Binder design against an Actinomycetota tetratricopeptide repeat protein

The target is a tetratricopeptide repeat protein from Actinomycetota, possibly a single domain of it.

Target sequence: MAVWIDEDGVLVRPPEGASIEDSPLRTMDISGFPDGIRQVMEEVKKIPGDPGAYRAAIVDWAEKGAASRYALSPDEVIARSQPRPIESAQAAACFELGQELWHRGAKDDAVPWWREAHRLCPENWTYKRQAWTFVTTETGQPPDLLQPPNDVYEGSWYADVVMLGGGEKYVNAPDL

Starting minibinder: HRYVLFIEGADPRDLENVIPPVKLFGADDRVVSLTDVADRGRLTVTITSVDRDDRRRDSVIRAPYIAGSPARATLIRV

Computed backbone of the complex, before any changes:
């Protein structure tokens, strides 16, 4: 992610997804992968991102300062920083509690809180992905994008991406 | 100086839970340090600045991150 800070220490863009280089996952050669994995990686390649455009926006701001069309007014930054729904705030708190319990070694107690976070905010796939990553990292099991890697969540990353409408819908690109 | 703060390891799909200060430091302030700490599924980035009277100010940005990922904050002067 990126945050833009002007000469007065003021934010001139909301916190946003930012990349100035392509992810290796988006550019890798997948022609030799098994069909199921290749289908998953094809959806990954559809995830929105334009690092060239983001680099150009930063250069424009570096040259023009406040005259750059990418430097937003304080009112525009606030307008784009809408208050999250109460369910999204509750989901974040549940997820953080699950992480704390997991970190303390109370792993069985963490799982219901991670499930509650997903129930409250099912559109936030980061809770599923992070919970699967925590368990996979500790067990040494490779991630399985076609099946649940553990019993924290049912389904798979691929099934969830299809349900969302494909890789094109997985995240929002920065509004430049 | 103008800055871009890049936060590596933050999950871009959970940006609604990133709530930075609207103003991180004053116009005459000098940035003297940047720290990043990844702990308990949070990446905490602290920008330390001093004013012309040497008073210190810490501005904190918290982001969710992918557990086990390298966390890194980079402040680029542009």
């Amino acid at each position: 992610m990126a945050v833009w800070i002007d000469e007065d220490g003021v934010l001139v863009r909301p916190p946003e997804g930012a990349s100035i280089e392509d992810s290796p996952l988006r550019t890798m050669d997948i022609s030799g992968f098994p069909d199921g994995i290749r289908q998953v990686m094809e959806e990954v390649k559809k995830i929105p991102g334009d690092p060239g455009a983001y680099r150009a926006a930063i250069v424009d701001w570096a040259e023009k300062g406040a005259a750059s069309r990418y430097a937003l007014s304080p009112d525009e930054v606030i307008a784009r920083s809408q208050p999250r729904p109460i369910e999204s705030a509750q989901a974040a708190a549940c997820f953080e509690l699950g992480q704390e319990l997991w970190h303390r070694g109370a792993k069985d107690d963490a799982v219901p809180w991670w499930r509650e976070a997903h129930r409250l905010c099912p559109e936030n796939w980061t809770y599923k992905r992070q919970a699967w990553t925590f368990v996979t990292t500790e067990t040494g099991q490779p991630p399985d994008l076609l099946q649940p890697p553990n019993d924290v969540y049912e389904g798979s990353w691929y099934a969830d991406v299809v349900m969302l409408g494909g890789g094109e819908k997985y995240v929002n690109a920065p509004d430049l | 100086h103008r800055y871009v703060l890049f936060i590596e390891g933050a999950d871009p799909r959970d940006l609604e839970n990133v709530i930075p200060p609207v103003k991180l430091f004053g116009a005459d302030d000098r940035v003297v340090s940047l720290t990043d700490v990844a702990d308990r599924g949070r990446l905490t980035v602290t920008i330390t600045s001093v004013d012309r009277d040497d008073r210190r100010r810490d501005s904190v940005i918290r982001a969710p991150y992918i557990a086990g990922s390298p966390a890194r904050a980079t402040l680029i002067r542009v």

All structures and binding changes described here were predicted by computer, and none were measured.

The first candidate, Val4Gly/Leu15Val/Lys23His/Ala63Lys, ranked far lower than the starting binder, which remained the baseline. Binder Val4 had rested against target Trp4, Ile58 and Trp61, while binder Leu15 and Lys23 met target Met1 and Val10, respectively. Glycine removes that first hydrophobic anchor and can destabilize a strand, but the complex could not be modelled reliably, so the cause stayed uncertain.

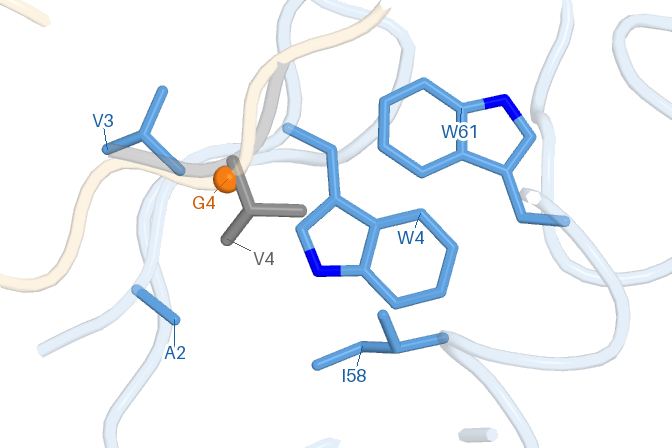
Val4Gly near target Trp4, Ile58 and Trp61, with the old side chain gray, the new one orange and target residues blue. Throughout, dashed lines are the polar contacts of just the one model drawn; the description keeps to bonds found in a majority of the models.

Arg42Ala came out about level in the prediction and was not kept. The binder gave up a salt bridge to target Glu96, and its Arg40 left target His103, while its Asp11 gained a hydrogen bond to target Thr126. The salt bridge appeared dispensable.

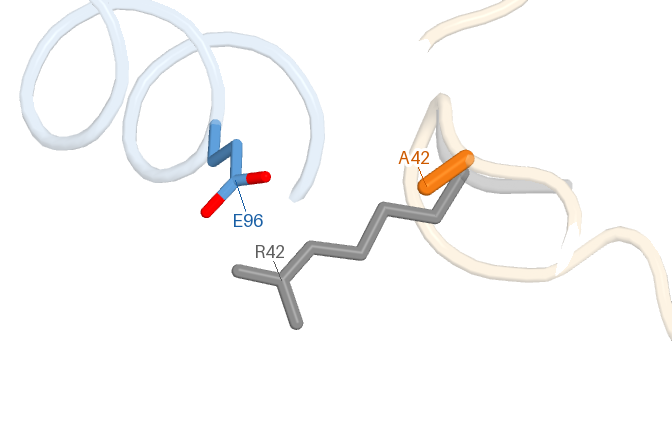
Arg42Ala beside target Glu96.

Val4Ala/Leu15Phe/Phe25His/Ala27Glu was predicted to weaken binding. Binder Ala4 only grazed target Ile58 and Trp61, binder His25 lost the phenylalanine's contact with target Ile5, and binder Glu27 put a negative charge near target Asp8. Binder Phe15 still reached target Met1. Thinner hydrophobic packing and charge repulsion could both have contributed.

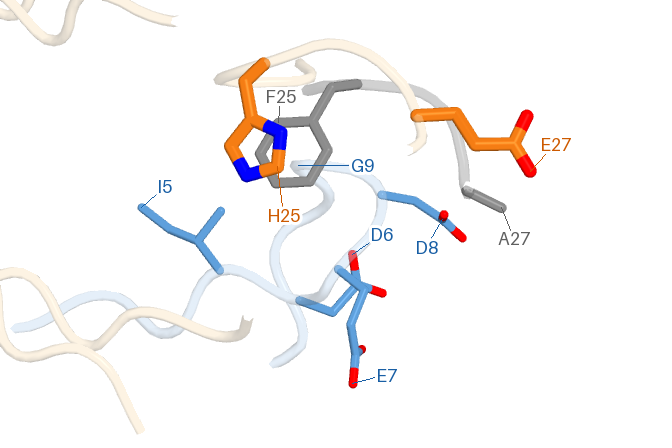
Phe25His and Ala27Glu beside target Ile5, Asp8 and Gly9.

Leu5Phe alone fell far behind in the prediction. This binder strand position kept its backbone hydrogen bonding to target Val3, and the ring even added contact with target Ile5. The contacts did not explain the drop, though a bulky ring may fit poorly where the two chains' strands pair.

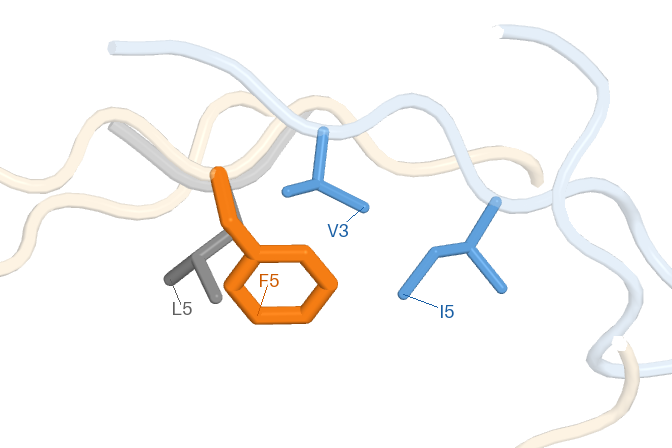
Leu5Phe with target Val3 and Ile5.

Phe6Val/Arg13His/Lys23Val/Phe25Pro was expected to hurt binding. Binder Phe6 had contacted target Ala2, Ile20 and Ile58, whereas valine reached only Ile20. Binder positions 23 and 25 lost their hold on target Val10, Ile5 and Gly9, and binder Leu24 lost its backbone hydrogen bond to that glycine. New hydrogen bonds from binder His13 to target Arg84 and Tyr170 apparently could not compensate.

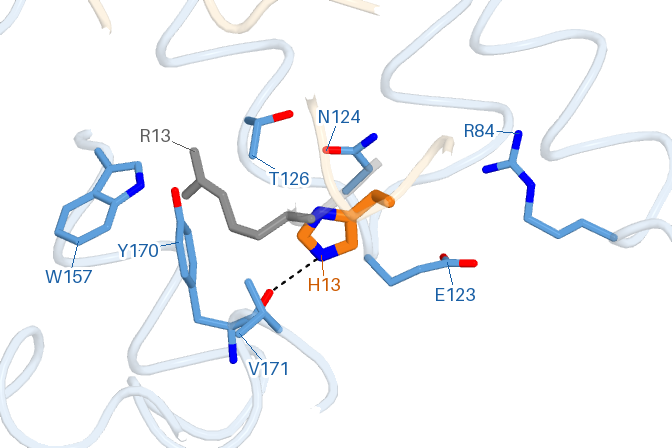
Arg13His among target Arg84, Asn124 and Tyr170.

Ala67Asp was predicted to strengthen binding and became the baseline. The alanine, in a binder loop, had merely brushed target Thr133. Aspartate hydrogen-bonded to target His103, and its backbone bonded to target Gln130. A short polar side chain probably suited these polar helix residues, although binder Pro20 and Pro64 also gained packing, on target Ile78 and Ala92 respectively.

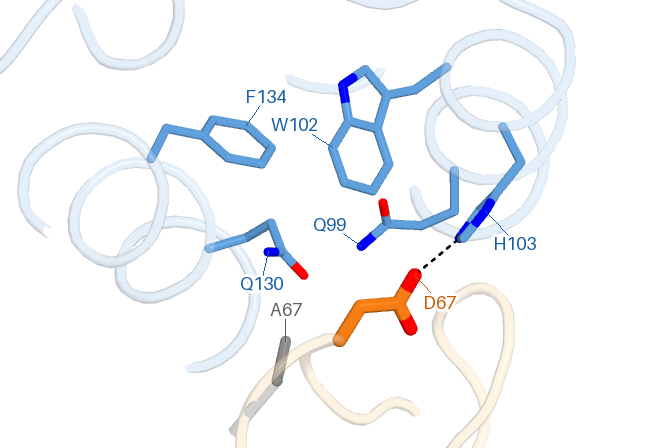
Ala67Asp near target Trp102, His103 and Gln130.

Tyr3Phe/Ala10Gln/Lys23Glu/Phe25Asn ranked far below the new baseline. Binder Phe3 preserved the backbone pairing with target Ile5, and binder Gln10 still lay against target Met1. However, binder Glu23 no longer held target Val10, and binder Asn25 abandoned target Ile5 and Gly9. Both sat near the target's acidic Asp6 to Asp8 loop, where adding negative charge and removing a ring may have been costly.

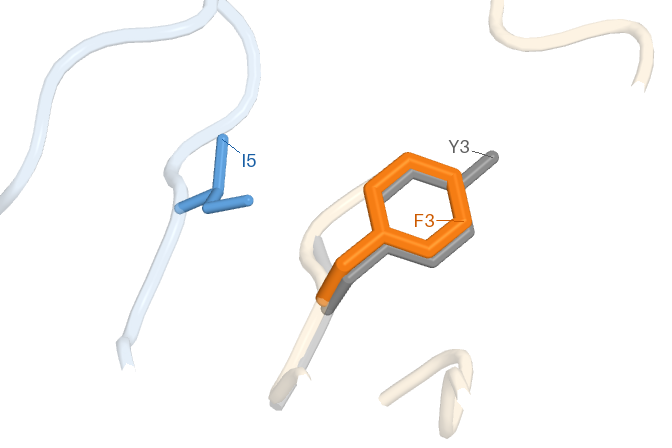
Tyr3Phe next to target Ile5.

Phe6Val/Phe25Pro/Gly26Arg/Pro64Thr was predicted to bind much more weakly, and the binder shifted on the target. Its Val6 kept target Ile20 but lost Ala2, Tyr54 and Ile58. Binder Thr64 lost the proline's packing on target Ala92 and Tyr127, and neither binder Pro25 nor Arg26 found a lasting partner. Losing hydrophobic contact at several sites together was a plausible cause.

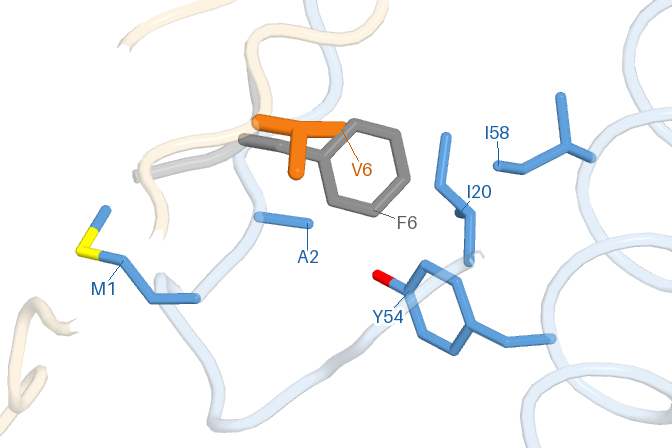
Phe6Val amid target Ala2, Ile20, Tyr54 and Ile58.

Leu5Phe/Arg13His/Val18Ile/Gly26Asn also came out far behind in the prediction. Binder His13 settled against target Asn124, Trp125, Tyr170 and Val171, which arginine had not done. Binder residue 18 moved from target Leu11 to Met1, and binder Pro12 lost target Met1, Pro15 and Glu16. Since Leu5Phe had ranked so poorly alone, this said little about its companions.

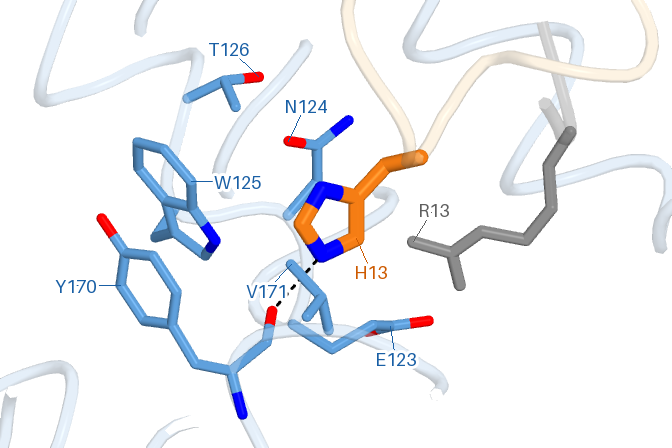
Arg13His near target Asn124, Trp125, Tyr170 and Val171, with the old binder overlaid on the new pose.

Arg2Glu was predicted to weaken binding. The binder's arginine had formed a salt bridge with target Glu7 and a hydrogen bond to the backbone of target Ala62. Glutamate still lay on target Asp6 and Trp61, but lost both interactions and faced Glu7 with a like charge. This acidic patch seemed to favor a positive partner.

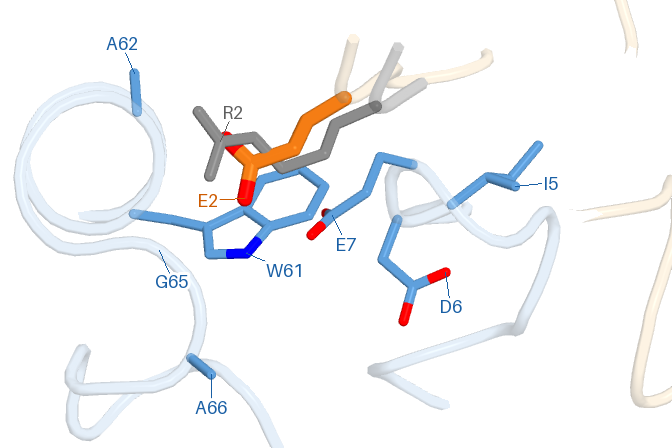
Arg2Glu beside target Asp6, Glu7, Trp61 and Ala62.

Asn17Phe ranked lower than the baseline. The binder's loop asparagine had no stable partner at this stage, and phenylalanine found the hydrophobic target residues Leu11 and Pro15. Meanwhile, binder Phe6 lost target Ile58 and binder Pro20 lost target Val77, so the new packing may have come at the expense of existing contacts.

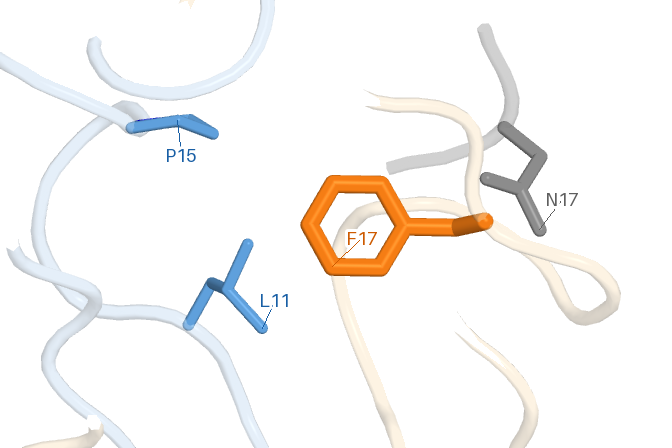
Asn17Phe against target Leu11 and Pro15.

Val22Ile was expected to hurt as well. Binder Val22 had packed on target Leu11, whereas isoleucine made a backbone hydrogen bond there and reached target Pro74 and Ile78. Binder Pro20 and Pro21 both came away from target Ile78, and Pro20 also left target Val77. The larger side chain probably displaced its neighbors from that helix.

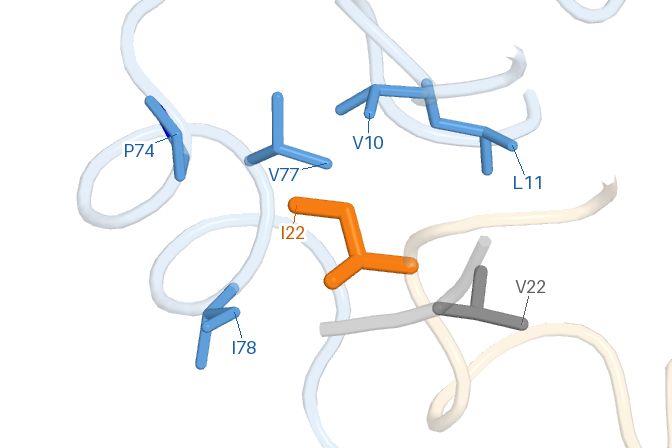
Val22Ile with target Leu11, Pro74, Val77 and Ile78.

Val18Leu/Val22Lys/Ser33Gly/Asp67Ala came out behind in the prediction. Binder Leu18 extended its packing from target Leu11 to Val3 and Pro15, but binder Lys22 only skimmed Leu11, and binder position 33 stayed out of contact. Returning binder residue 67 to alanine removed the hydrogen bonds to target His103 and Gln130, undoing the earlier gain and probably explaining part of the loss.

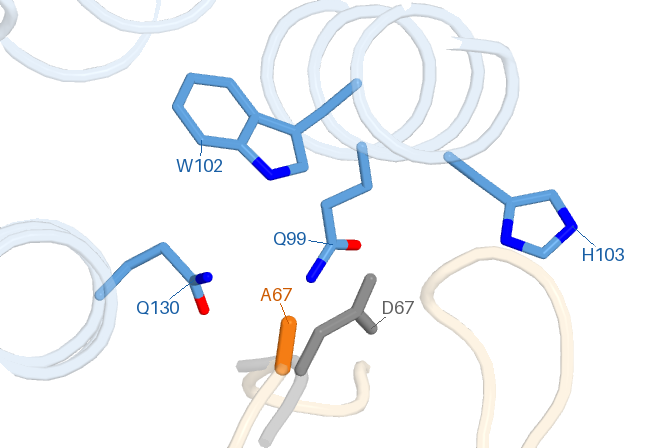
Asp67Ala near target His103 and Gln130.

Gly9Asn/Ala10Val/Asp36Ala/Ile66Pro was predicted to bind more tightly and became the baseline. Binder Asn9 packed on target Arg129, where glycine had only grazed target Thr126. Binder Val10 maintained contact with target Met1, and binder position 36 had no steady partner before or after. Binder Pro66 retained target Arg129 and Gln130 while giving up Thr126. Proline may have stiffened its loop, but no single replacement could be credited.

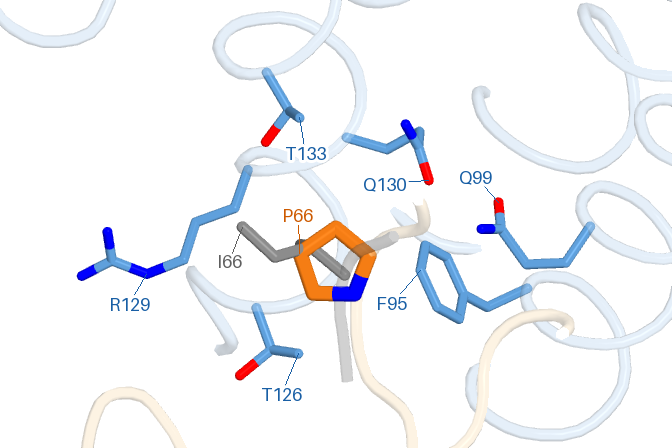
Ile66Pro alongside target Thr126, Arg129 and Gln130.

Phe6Ile/Val10Phe/Pro64Thr/Asp67Gly ranked far lower than this baseline. Binder Ile6 reached target Ala2 but not Ile20, Tyr54 or Ile58, suggesting, as valine had, that a smaller side chain could not span the patch. Binder Thr64 lost target Tyr127, and binder Gly67 lost the aspartate's packing on target Trp102 and its backbone bond to Gln130. Binder Phe10 stayed on target Met1.

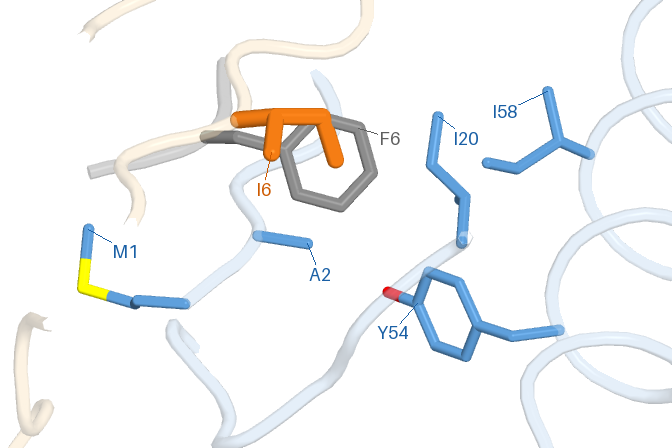
Phe6Ile amid target Ala2, Ile20, Tyr54 and Ile58.

Gly41Asn was predicted to weaken binding. The binder's loop glycine had hardly reached the target, while asparagine packed on target Gln99 and hydrogen-bonded to His103. In exchange, binder Arg40 lost that histidine and binder Pro64 lost target Tyr127. The loop may have needed glycine's small size or backbone freedom.

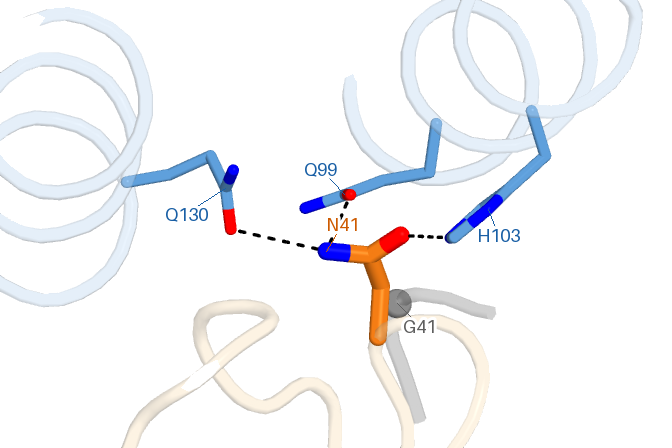
Gly41Asn beside target Gln99 and His103.

Ile7Val/Asp14Phe/Leu24Ala/Pro66Glu finished far behind in the prediction. Binder Asp14 had made a salt bridge with target Arg84 and hydrogen bonds to Asn124 and Tyr127, all of which phenylalanine traded for packing on target Phe95 and Thr126. Binder Ala24 lost target Leu11, while binder Val7 kept target Met1. A new salt bridge from binder Glu66 to target Arg129 evidently did not offset the losses.

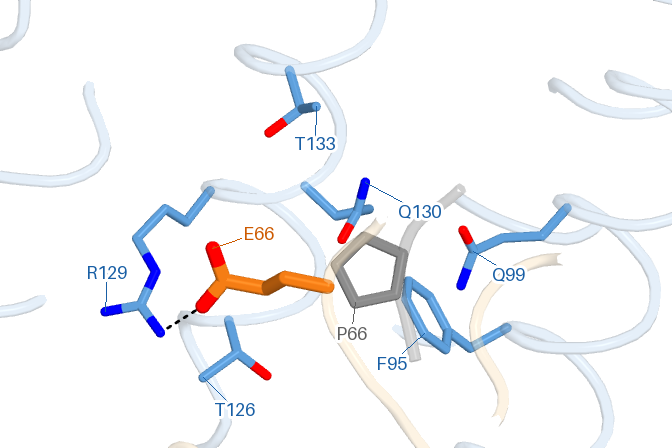
Pro66Glu next to target Arg129 and Gln130.

Val10Ile/Asp14Leu/Ile19Val/Arg42Gly was expected to hurt binding greatly. Binder Leu14 packed on target Thr126, Tyr127 and Gln130, but could not reproduce the aspartate's polar interactions. Binder Ile10 stayed on target Met1, and binder Val19 lost a faint touch on target Ser81. Binder Gly42 dropped the salt bridge to target Glu96, as alanine had without a predicted penalty. That made Asp14Leu a likely contributor, though it was never tested alone.

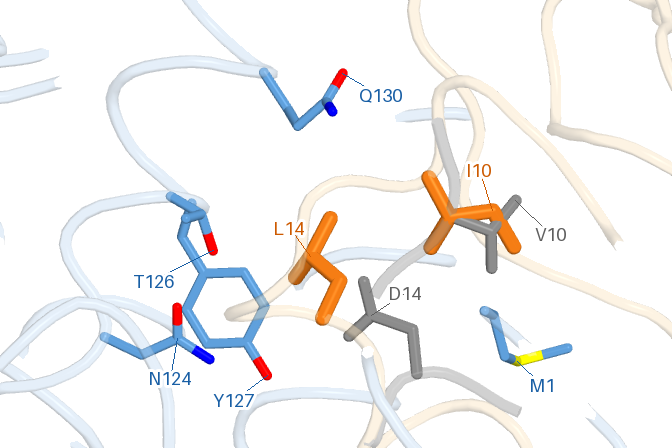
Asp14Leu and Val10Ile near target Met1, Asn124, Thr126, Tyr127 and Gln130, with the old binder overlaid on the new pose.

The best design carried Gly9Asn/Ala10Val/Asp36Ala/Ile66Pro/Ala67Asp. It ranked far higher than the starting binder, and its interface was predicted with confidence.

Final sequence: HRYVLFIENVDPRDLENVIPPVKLFGADDRVVSLTAVADRGRLTVTITSVDRDDRRRDSVIRAPYPDGSPARATLIRV

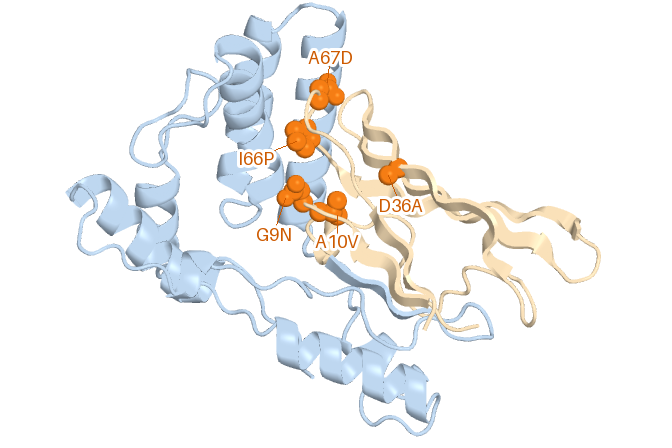
The final complex, with the target pale blue, the binder pale orange and side chains that differ from the start shown as orange spheres.

Overall, the predictions favored a binder strand paired through its backbone with target Met1, Val3 and Ile5. On that strand, they favored valine at 4 against target Trp4, Ile58 and Trp61, leucine over phenylalanine at 5, and an aromatic ring at 6 spanning target Ile20, Tyr54 and Ile58. Just before it, binder Arg2 suited target Glu7. Binder Val22, Leu24 and Phe25 supplied hydrophobic cover for target Leu11 and Ile5, with binder Lys23 on target Val10 and binder Pro20 and Pro21 on target Ile78.

On the polar side, the predictions favored aspartate at binder 14, facing target Arg84, Asn124 and Tyr127, and at binder 67, near target Trp102, His103 and Gln130. Binder Pro64 and Pro66 packed nearby, on target Tyr127 and Arg129 respectively. Support for binder positions 4, 6, 14, 23 to 25, 64 and 66 came only from combined replacements and was therefore less certain.

The predictions disfavored shrinking the hydrophobic anchors, placing acidic residues near target Glu7 and Asp8, and adding bulk at binder positions 5, 17, 22 or 41, where each single replacement gained contacts yet ranked lower.